Design review of an antibody Fv against ribosomal protein bS18

The site on Petrotoga mobilis small ribosomal subunit protein bS18 posed a mixed chemical problem. Its helices and loops set positively charged lysines and arginines beside methionines and other nonpolar residues, so a binder had to cover greasy surface while accommodating the charges around it.

Target sequence: MAYVKKERKRIKKCKLCRDNVEYIDYKDVRKLKEFMNDKGKILPKRINGNCAKHQRMVRTAIQRARKMMLVPYVNE

Starting Fv: VH: QITLKESGPTLVKPTQTLTLTCTFSGFSLDTGFMLLSWIRQPPGKALEWLASILPDDEKKYNPSLKSRLTVTKDTSKNQVVLTMTNMDPVDTATYYCARLFKLRFDYWGQGTLVTVSS VL: DIQMTQSPSSLSTSVGDRVTITCRASQDELIRVAWYQQKPGKAPKLLIYDDSKLESGVASRFSGSGSGTDFTFTISSLQPEDVATYFCQQFFNGLSTFGQGTKLEIK

Predicted starting complex, target first:
């Protein structure tokens, strides 16, 4: 008798939800760096451990910071 | 064609306020990814960044000089103005305006030498 | 505030030699380094940006490398027209700083 186990999706709890974060300041460069790699890329949601809402907030803040010359664009 | 040109006095007495104007053409400060900066160089010495106007009109200043510097822009005239108070002979330098695009200064004005002496 | 320490302060070498200039950042931030050439009486000219990218119209003997805090500028084979002062520059969090400069001369 054989059965197939479903692989469990890895679900990371969102730290920003836990900390009740309601906004992300695009001028807080040290905080934004936590969501970026050393090449300046925004880390994907699964790596950041963010929910979809907070990942969108992170992306928006970082994109604004790039436009305002506060953080670099991706260095490929 | 992108150009930048510095204008203002070439001789200033100690304690006076220096006002320099950068007139630029061929780009807009409002589109993002670009800002205009002031940089100086004392004769025979290193370049020193002074100030920038960022795309959202936020200003950034060299921390060691922040209390003496003001930068403003007039987009209707394509001008950025630097004001530096309480000038001293050690402030004698060539003053440049330069465009910063994606974290490097790709276009520079010719520079203007400002001498501070009695 | 990020300081850029550039070395050497001056260098005298021969045509055809390999030239290496370094800049070290005081902090490991998300900086990008650019390198400039400046001849007497002229404004600086951009050579290298984003640590290692060659600016359009710049000779291929110029190169840049490095990451984190340690950055290197290289002239693979020195030419007479390369006599100049060279500066590194970084930009982070709306602030920029330059290295102290390296005066390059030919023996």
């Amino acid at each position: 008798m054989a059965y197939v186990k479903k692989e469990r999706k890895r679900i990371k709890k969102c730290k920003l939800c836990r900390d009740n974060v309601e906004y992300i300041d695009y001028k807080d460069v040290r905080k934004l760096k936590e969501f970026m790699n050393d090449k300046g890329k925004i880390l994907p949601k699964r790596i950041n451990g963010n929910c979809a809402k907070h990942q969108r907030m992170v992306r928006t803040a970082i994109q604004r910071a790039r436009k305002m010359m506060l953080v670099p664009y991706v260095n490929e | 064609q992108i150009t930048l040109k510095e204008s203002g006095p070439t001789l200033v007495k100690p304690t006076q306020t220096l006002t320099l104007t950068c007139t630029f053409s061929g780009f807009s400060l409002d589109t993002g990814f670009m800002l205009l900066s002031w940089i100086r160089q004392p004769p025979g010495k290193a370049l020193e960044w002074l100030a920038s106007i960022l795309p959202d009109d936020e200003k950034k200043y060299n921390p060691s000089l922040k209390s003496r510097l003001t930068v403003t822009k007039d987009t209707s005239k394509n001008q950025v103005v630097l004001t530096m108070t309480n000038m001293d002979p050690v402030d004698t330098a060539t003053y440049y305006c330069a465009r910063l695009f994606k974290l490097r200064f790709d276009y520079w004005g010719q520079g203007t030498l400002v001498t501070v002496s009695s | 505030d990020i300081q850029m320490t550039q070395s050497p302060s001056s260098l005298s070498t021969s045509v055809g030699d390999r030239v290496t200039i370094t800049c070290r950042a005081s902090q490991d931030e998300l900086i990008r380094v650019a390198w400039y050439q400046q001849k007497p009486g002229k404004a600086p000219k951009l050579l290298i940006y984003d640590d290692s990218k060659l600016e359009s119209g710049v000779a291929s003997r110029f190169s840049g490398s490095g990451s984190g805090t340690d950055f290197t500028f290289t002239i693979s084979s020195l030419q007479p027209e390369d006599v100049a002062t060279y500066f590194c520059q970084q930009f982070f969090n709306g602030l920029s700083t330059f290295g102290q400069g390296t005066k390059l001369e030919i023996k």

All structures and outcomes came from computation, with nothing measured by experiment. Binder residues carry H: for the heavy chain or L: for the light chain, and target residues have no prefix. Numbering is sequential along each chain rather than by an antibody scheme. Each variant was made from, and compared with, the parent sequence, meaning the best design up to that point.

Variant 1. For H:D56E with L:F91S, predicted binding to the target was much higher. H:Asp56 had hydrogen-bonded to Tyr26, whereas the glutamate formed a salt bridge with Arg64, and both lay against Met68. L:Phe91 had rested on Met69, but the serine made no lasting contact. The new charge pair or the removal of a bulky ring may have helped, though neither was tested alone. Both substitutions entered the parent sequence.

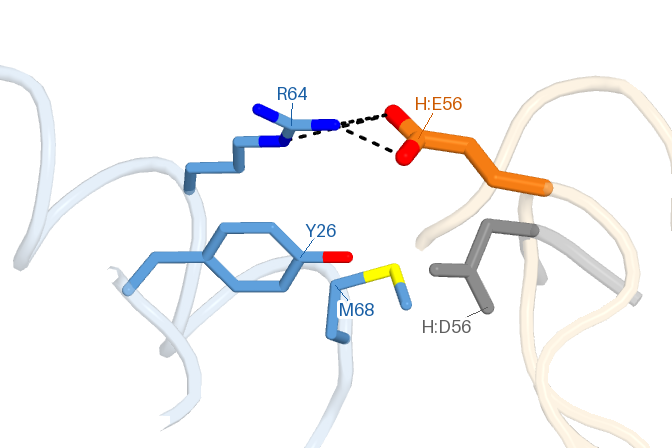
H:D56E, with the old side chain in gray, the new one in orange, and target Tyr26, Arg64 and Met68 in blue. Throughout, dashed lines are the polar contacts of just the one model drawn; the description keeps to bonds found in a majority of the models.

Variant 2. With H:G32D swapped in, the Fv was predicted to bind much like the parent sequence. The glycine had only grazed Lys67, and the aspartate found no stable partner despite its complementary charge. The backbone hydrogen bond between H:Phe33 and Lys67 disappeared at no evident net cost. The substitution was not kept.

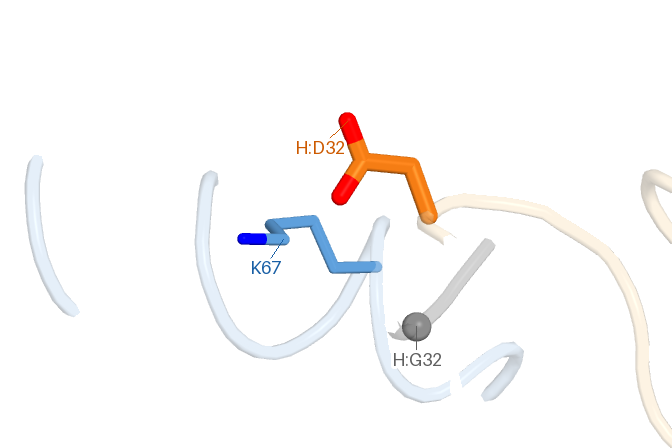
H:G32D beside target Lys67.

Variant 3. Predicted affinity for the H:E56V, L:D50K and L:N93Y variant went down sharply, and no reliable complex could be modelled. In the parent sequence, H:Glu56 had engaged Arg64 and Met68, L:Asp50 had brushed Asn75, and L:Asn93 had contacted Val29 while sharing a backbone hydrogen bond with Leu70. Removing two acids and adding a lysine probably suited this basic target poorly, and tyrosine may have crowded its site, but the causes could not be separated.

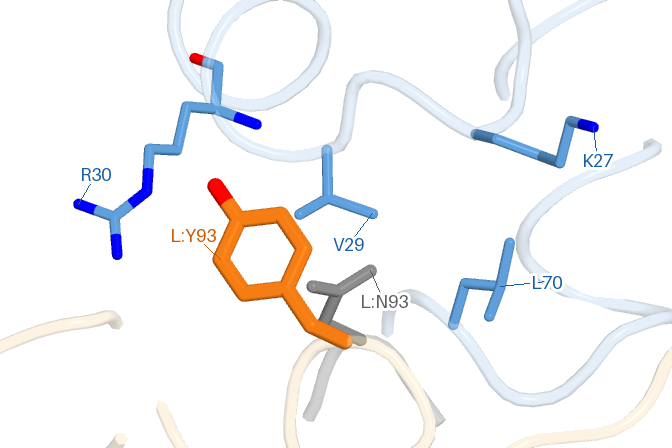
L:N93Y overlaid on the parent pose, with target Lys27, Val29, Arg30 and Leu70.

Variant 4. For H:P55L, computed binding was much lower. Proline had sat against Met68, and leucine reached Lys67 as well. Backbone hydrogen bonds appeared from L:Asp50 to Asn75 and from L:Gly94 to Met69, while that from H:Phe33 to Lys67 was lost. These contacts did not explain the drop; proline's rigid ring may have been holding the loop in shape.

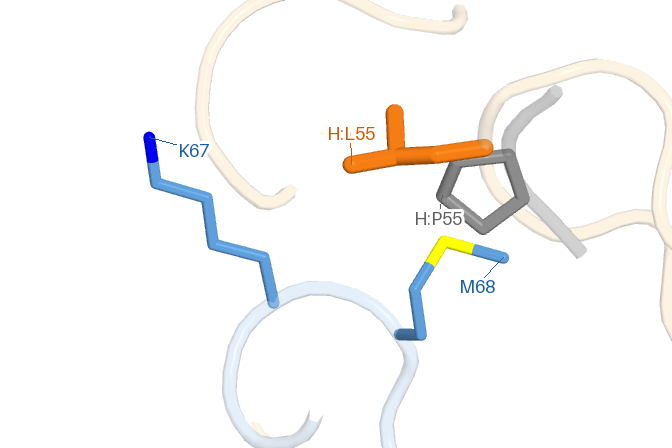
H:P55L with target Lys67 and Met68.

Variant 5. Swapping in H:F33Y, H:L103Q and L:N93G left modelled binding about level with the parent sequence. H:Tyr33 stayed against Lys67 without the backbone hydrogen bond, and H:Gln103 kept Pro72 but released Met69. L:Gly93 gave up Val29 yet retained the backbone bond to Leu70, which requires no side chain. L:Phe92 also shifted from Lys33 to Pro72. The set was tolerated but not carried forward.

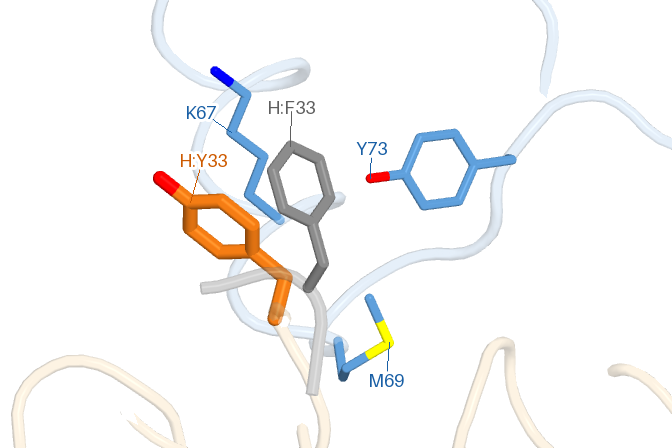
H:F33Y with target Lys67, Met69 and Tyr73.

Variant 6. Predicted affinity for the H:L103A variant fell steeply, and the model gave no dependable placement of the Fv. Leucine had spanned Met69 and Pro72, which alanine's methyl group was probably too short to do. Since glutamine had been tolerated in variant 5, reach seemed to matter more here than strict hydrophobicity.

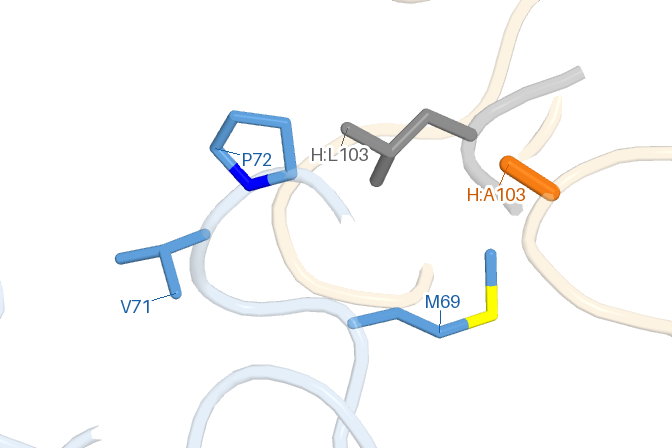
H:L103A with target Met69, Val71 and Pro72.

Variant 7. For H:L103P with L:D28G, expected binding was much lower. H:Pro103 lost the leucine's contact with Pro72 and only skimmed Met69, while L:Gly28 lost the aspartate's faint contact with Lys33. L:Gly94 gained a backbone bond to Met69, but H:Phe33 lost its bond to Lys67 and L:Phe92 left Lys33. Given variant 6, losing the leucine was the likelier cause, although this pair did not isolate it.

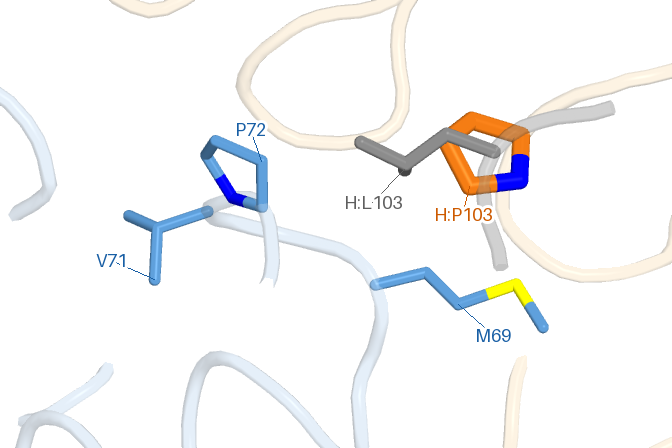
H:L103P with target Met69, Val71 and Pro72.

Variant 8. With H:G32D, H:E56D and H:E58L swapped in, the Fv ended up a stronger predicted binder. H:Asp32 now lay against Lys67, and H:Asp56 regained the Tyr26 hydrogen bond while keeping Met68 and the Arg64 salt bridge. H:Leu58 traded the glutamate's Lys27 salt bridge and Met68 contact for packing against Lys27. At Lys33, L:Asp28 gained a backbone hydrogen bond and L:Phe92 lost contact. H:G32D alone had been neutral, so any benefit from it presumably depended on its companions. All three joined the parent sequence.

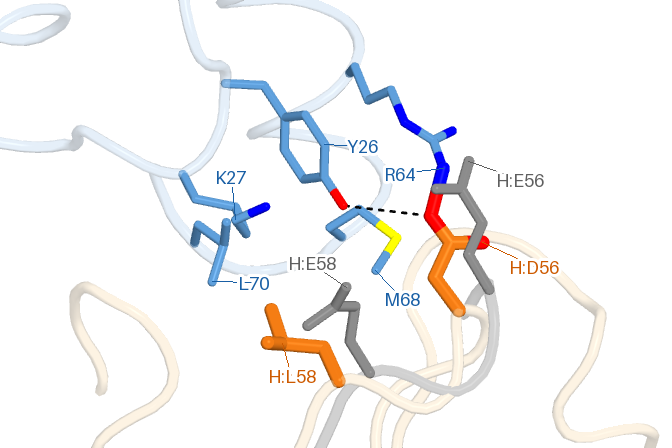
H:E56D and H:E58L with target Tyr26, Lys27, Arg64, Met68 and Leu70.

Variant 9. Predicted affinity for the H:D32S variant went down. Aspartate had leaned on Lys67, whereas serine held no persistent contact. In this background, a larger, negatively charged side chain apparently suited the lysine better, and H:Asp32 stayed.

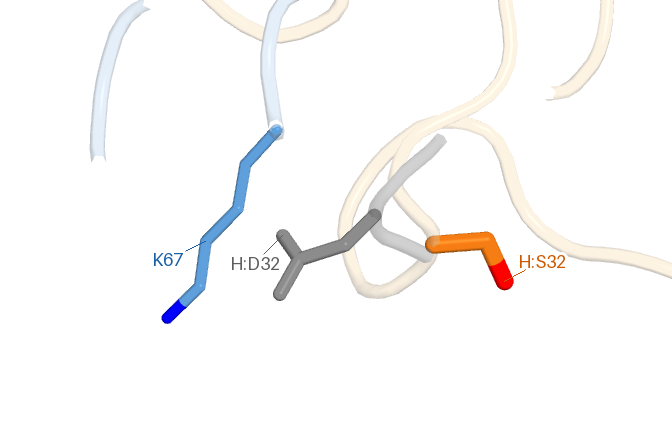
H:D32S beside target Lys67.

Variant 10. For L:L30I with L:N93L, predicted binding was much lower, with no trustworthy bound structure. L:Leu30 had nestled among Lys33, Met36, Asp38 and Pro72, and L:Asn93 had met Val29 and the Leu70 backbone. Isoleucine branches closer to the backbone and may have fitted that pocket badly, but L:Leu93 could equally have been responsible.

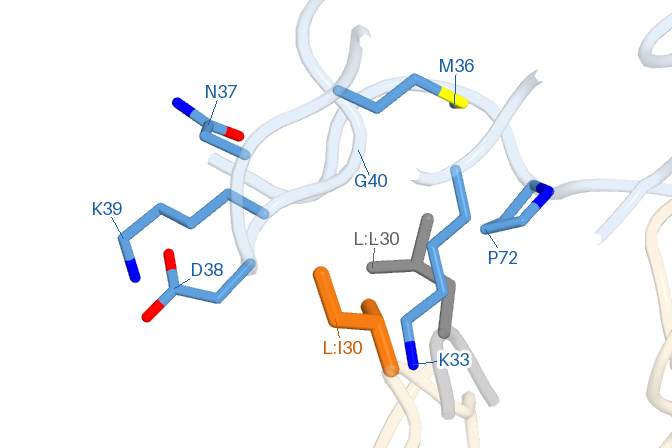
L:L30I overlaid on the parent pose, near target Lys33, Met36, Asp38 and Pro72.

Variant 11. Swapping in H:F33Y gave an Fv expected to bind about as well as the parent sequence. Phenylalanine had contacted Arg66 and Lys67, with a backbone bond to the latter. Tyrosine lay against Lys67 and Met68 without that bond. The added hydroxyl brought no apparent advantage, and H:Phe33 remained.

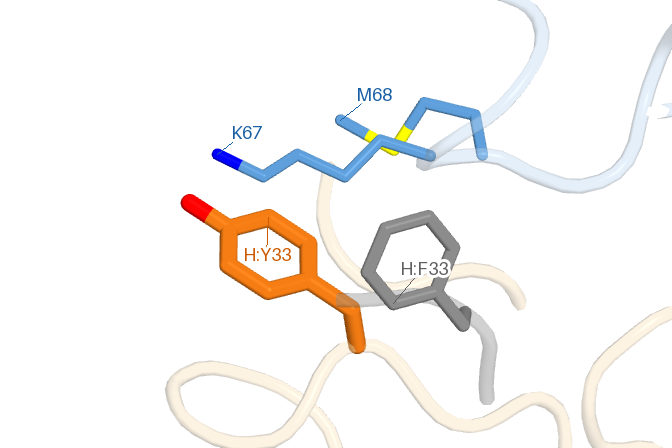
H:F33Y with target Lys67 and Met68, the parent binder overlaid on the variant's pose.

Variant 12. Predicted affinity for the H:L54I, L:L30G and L:F92D variant dropped greatly. H:Ile54 preserved the contact with Met68, but L:Gly30 vacated the leucine's pocket, retaining only a glancing contact with Pro72. L:Asp92 exchanged packing against Val29 for a salt bridge with Lys33, whose backbone hydrogen bond passed from L:Asp28 to L:Glu29. Lost nonpolar packing plausibly outweighed the new charge pair.

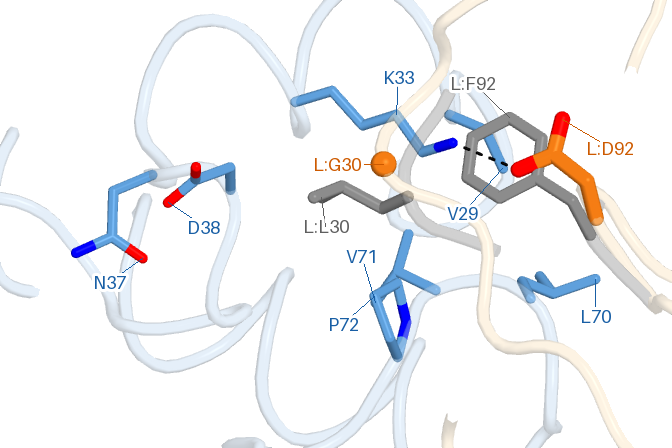
L:L30G and L:F92D near target Val29, Lys33, Asp38 and Pro72.

Variant 13. For L:L30N, computed binding was much lower, and the model settled on no convincing complex. This substitution tested L:Leu30 alone. Asparagine is near leucine in size, but its polar amide was probably a poor replacement for hydrocarbon packed among Lys33, Met36, Asp38 and Pro72.

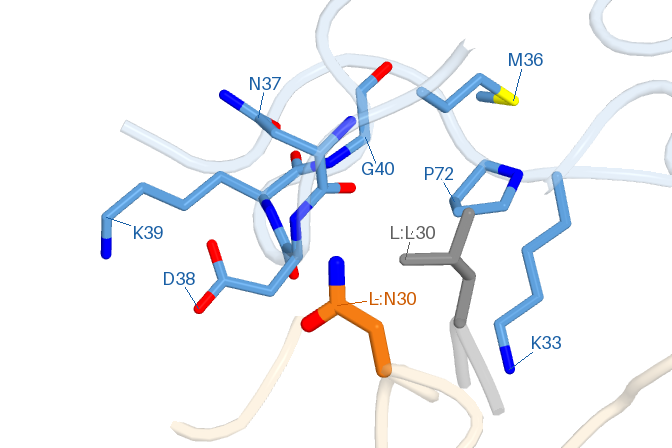
L:L30N overlaid on the parent pose, near target Lys33, Met36, Asp38 and Pro72.

Variant 14. With H:L35G swapped in, the Fv became a stronger binder in the model. Leucine had pressed against Met69, which glycine scarcely reached. Elsewhere, H:Leu58 gained Met68 and Leu70, and L:Phe92 returned to Lys33 as L:Asp28 lost its bond there. Removing bulk may have let the neighbouring loops settle more closely on the target. The substitution entered the parent sequence.

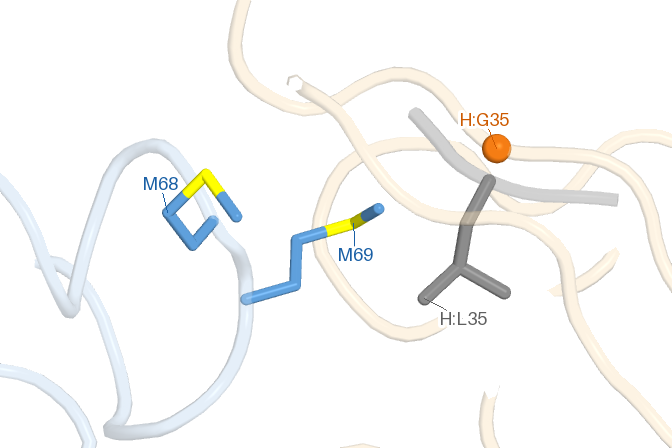
H:L35G with target Met68 and Met69.

Variant 15. Predicted affinity for the H:F33S variant stayed about the same. Serine kept the backbone bond to Lys67 but lost the ring's packing against Arg66, Lys67 and Tyr73. New contacts may have compensated: L:Asp28 bonded to Lys33, and L:Arg32 and L:Asp51 engaged Asn75. The parent sequence was retained.

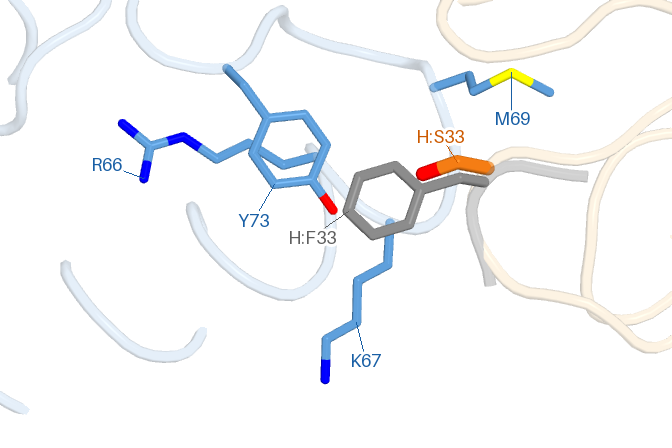
H:F33S with target Arg66, Lys67, Met69 and Tyr73.

The best design overall was variant 14, predicted to bind far better than the starting Fv. It carried H:G32D, H:L35G, H:E58L and L:F91S, with H:Asp56 restored to its starting identity.

Final Fv: VH: QITLKESGPTLVKPTQTLTLTCTFSGFSLDTDFMGLSWIRQPPGKALEWLASILPDDLKKYNPSLKSRLTVTKDTSKNQVVLTMTNMDPVDTATYYCARLFKLRFDYWGQGTLVTVSS VL: DIQMTQSPSSLSTSVGDRVTITCRASQDELIRVAWYQQKPGKAPKLLIYDDSKLESGVASRFSGSGSGTDFTFTISSLQPEDVATYFCQQSFNGLSTFGQGTKLEIK

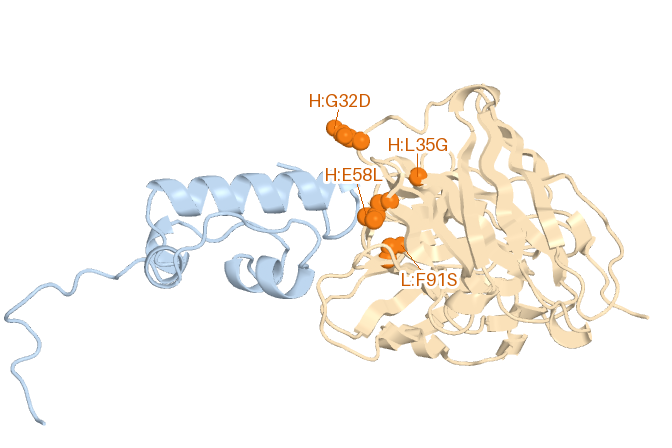
The whole final complex, with the target in pale blue, the binder in pale orange, and side chains that differ from the start as orange spheres.

The predictions favored nonpolar packing along the target's Met68 to Pro72 stretch, bordered by acids facing its basic residues. The clearest anchors were L:Leu30 in the pocket by Met36 and Pro72, a side chain with the reach of H:Leu103, and H:Pro55 against Met68. H:Leu58, H:Leu100 and L:Phe92 extended the packing, while L:Arg32 and L:Asn93 bonded to the target backbone. Around these, H:Asp32 met Lys67, H:Asp56 paired with Arg64, and L:Glu29 paired with Arg30 and Lys33. Bulk was not always useful: H:Gly35 outperformed leucine, and H:Phe33 could become tyrosine or serine with little change.

The predictions disfavored a polar replacement for L:Leu30, shortening H:Leu103, leucine in place of H:Pro55, and serine in place of H:Asp32. Large hydrophobic replacements for L:Asn93 were also suspect, though tested only in combinations. Salt bridges alone were a poor guide, and the modelled target responded best when charge pairing left the nonpolar anchors intact.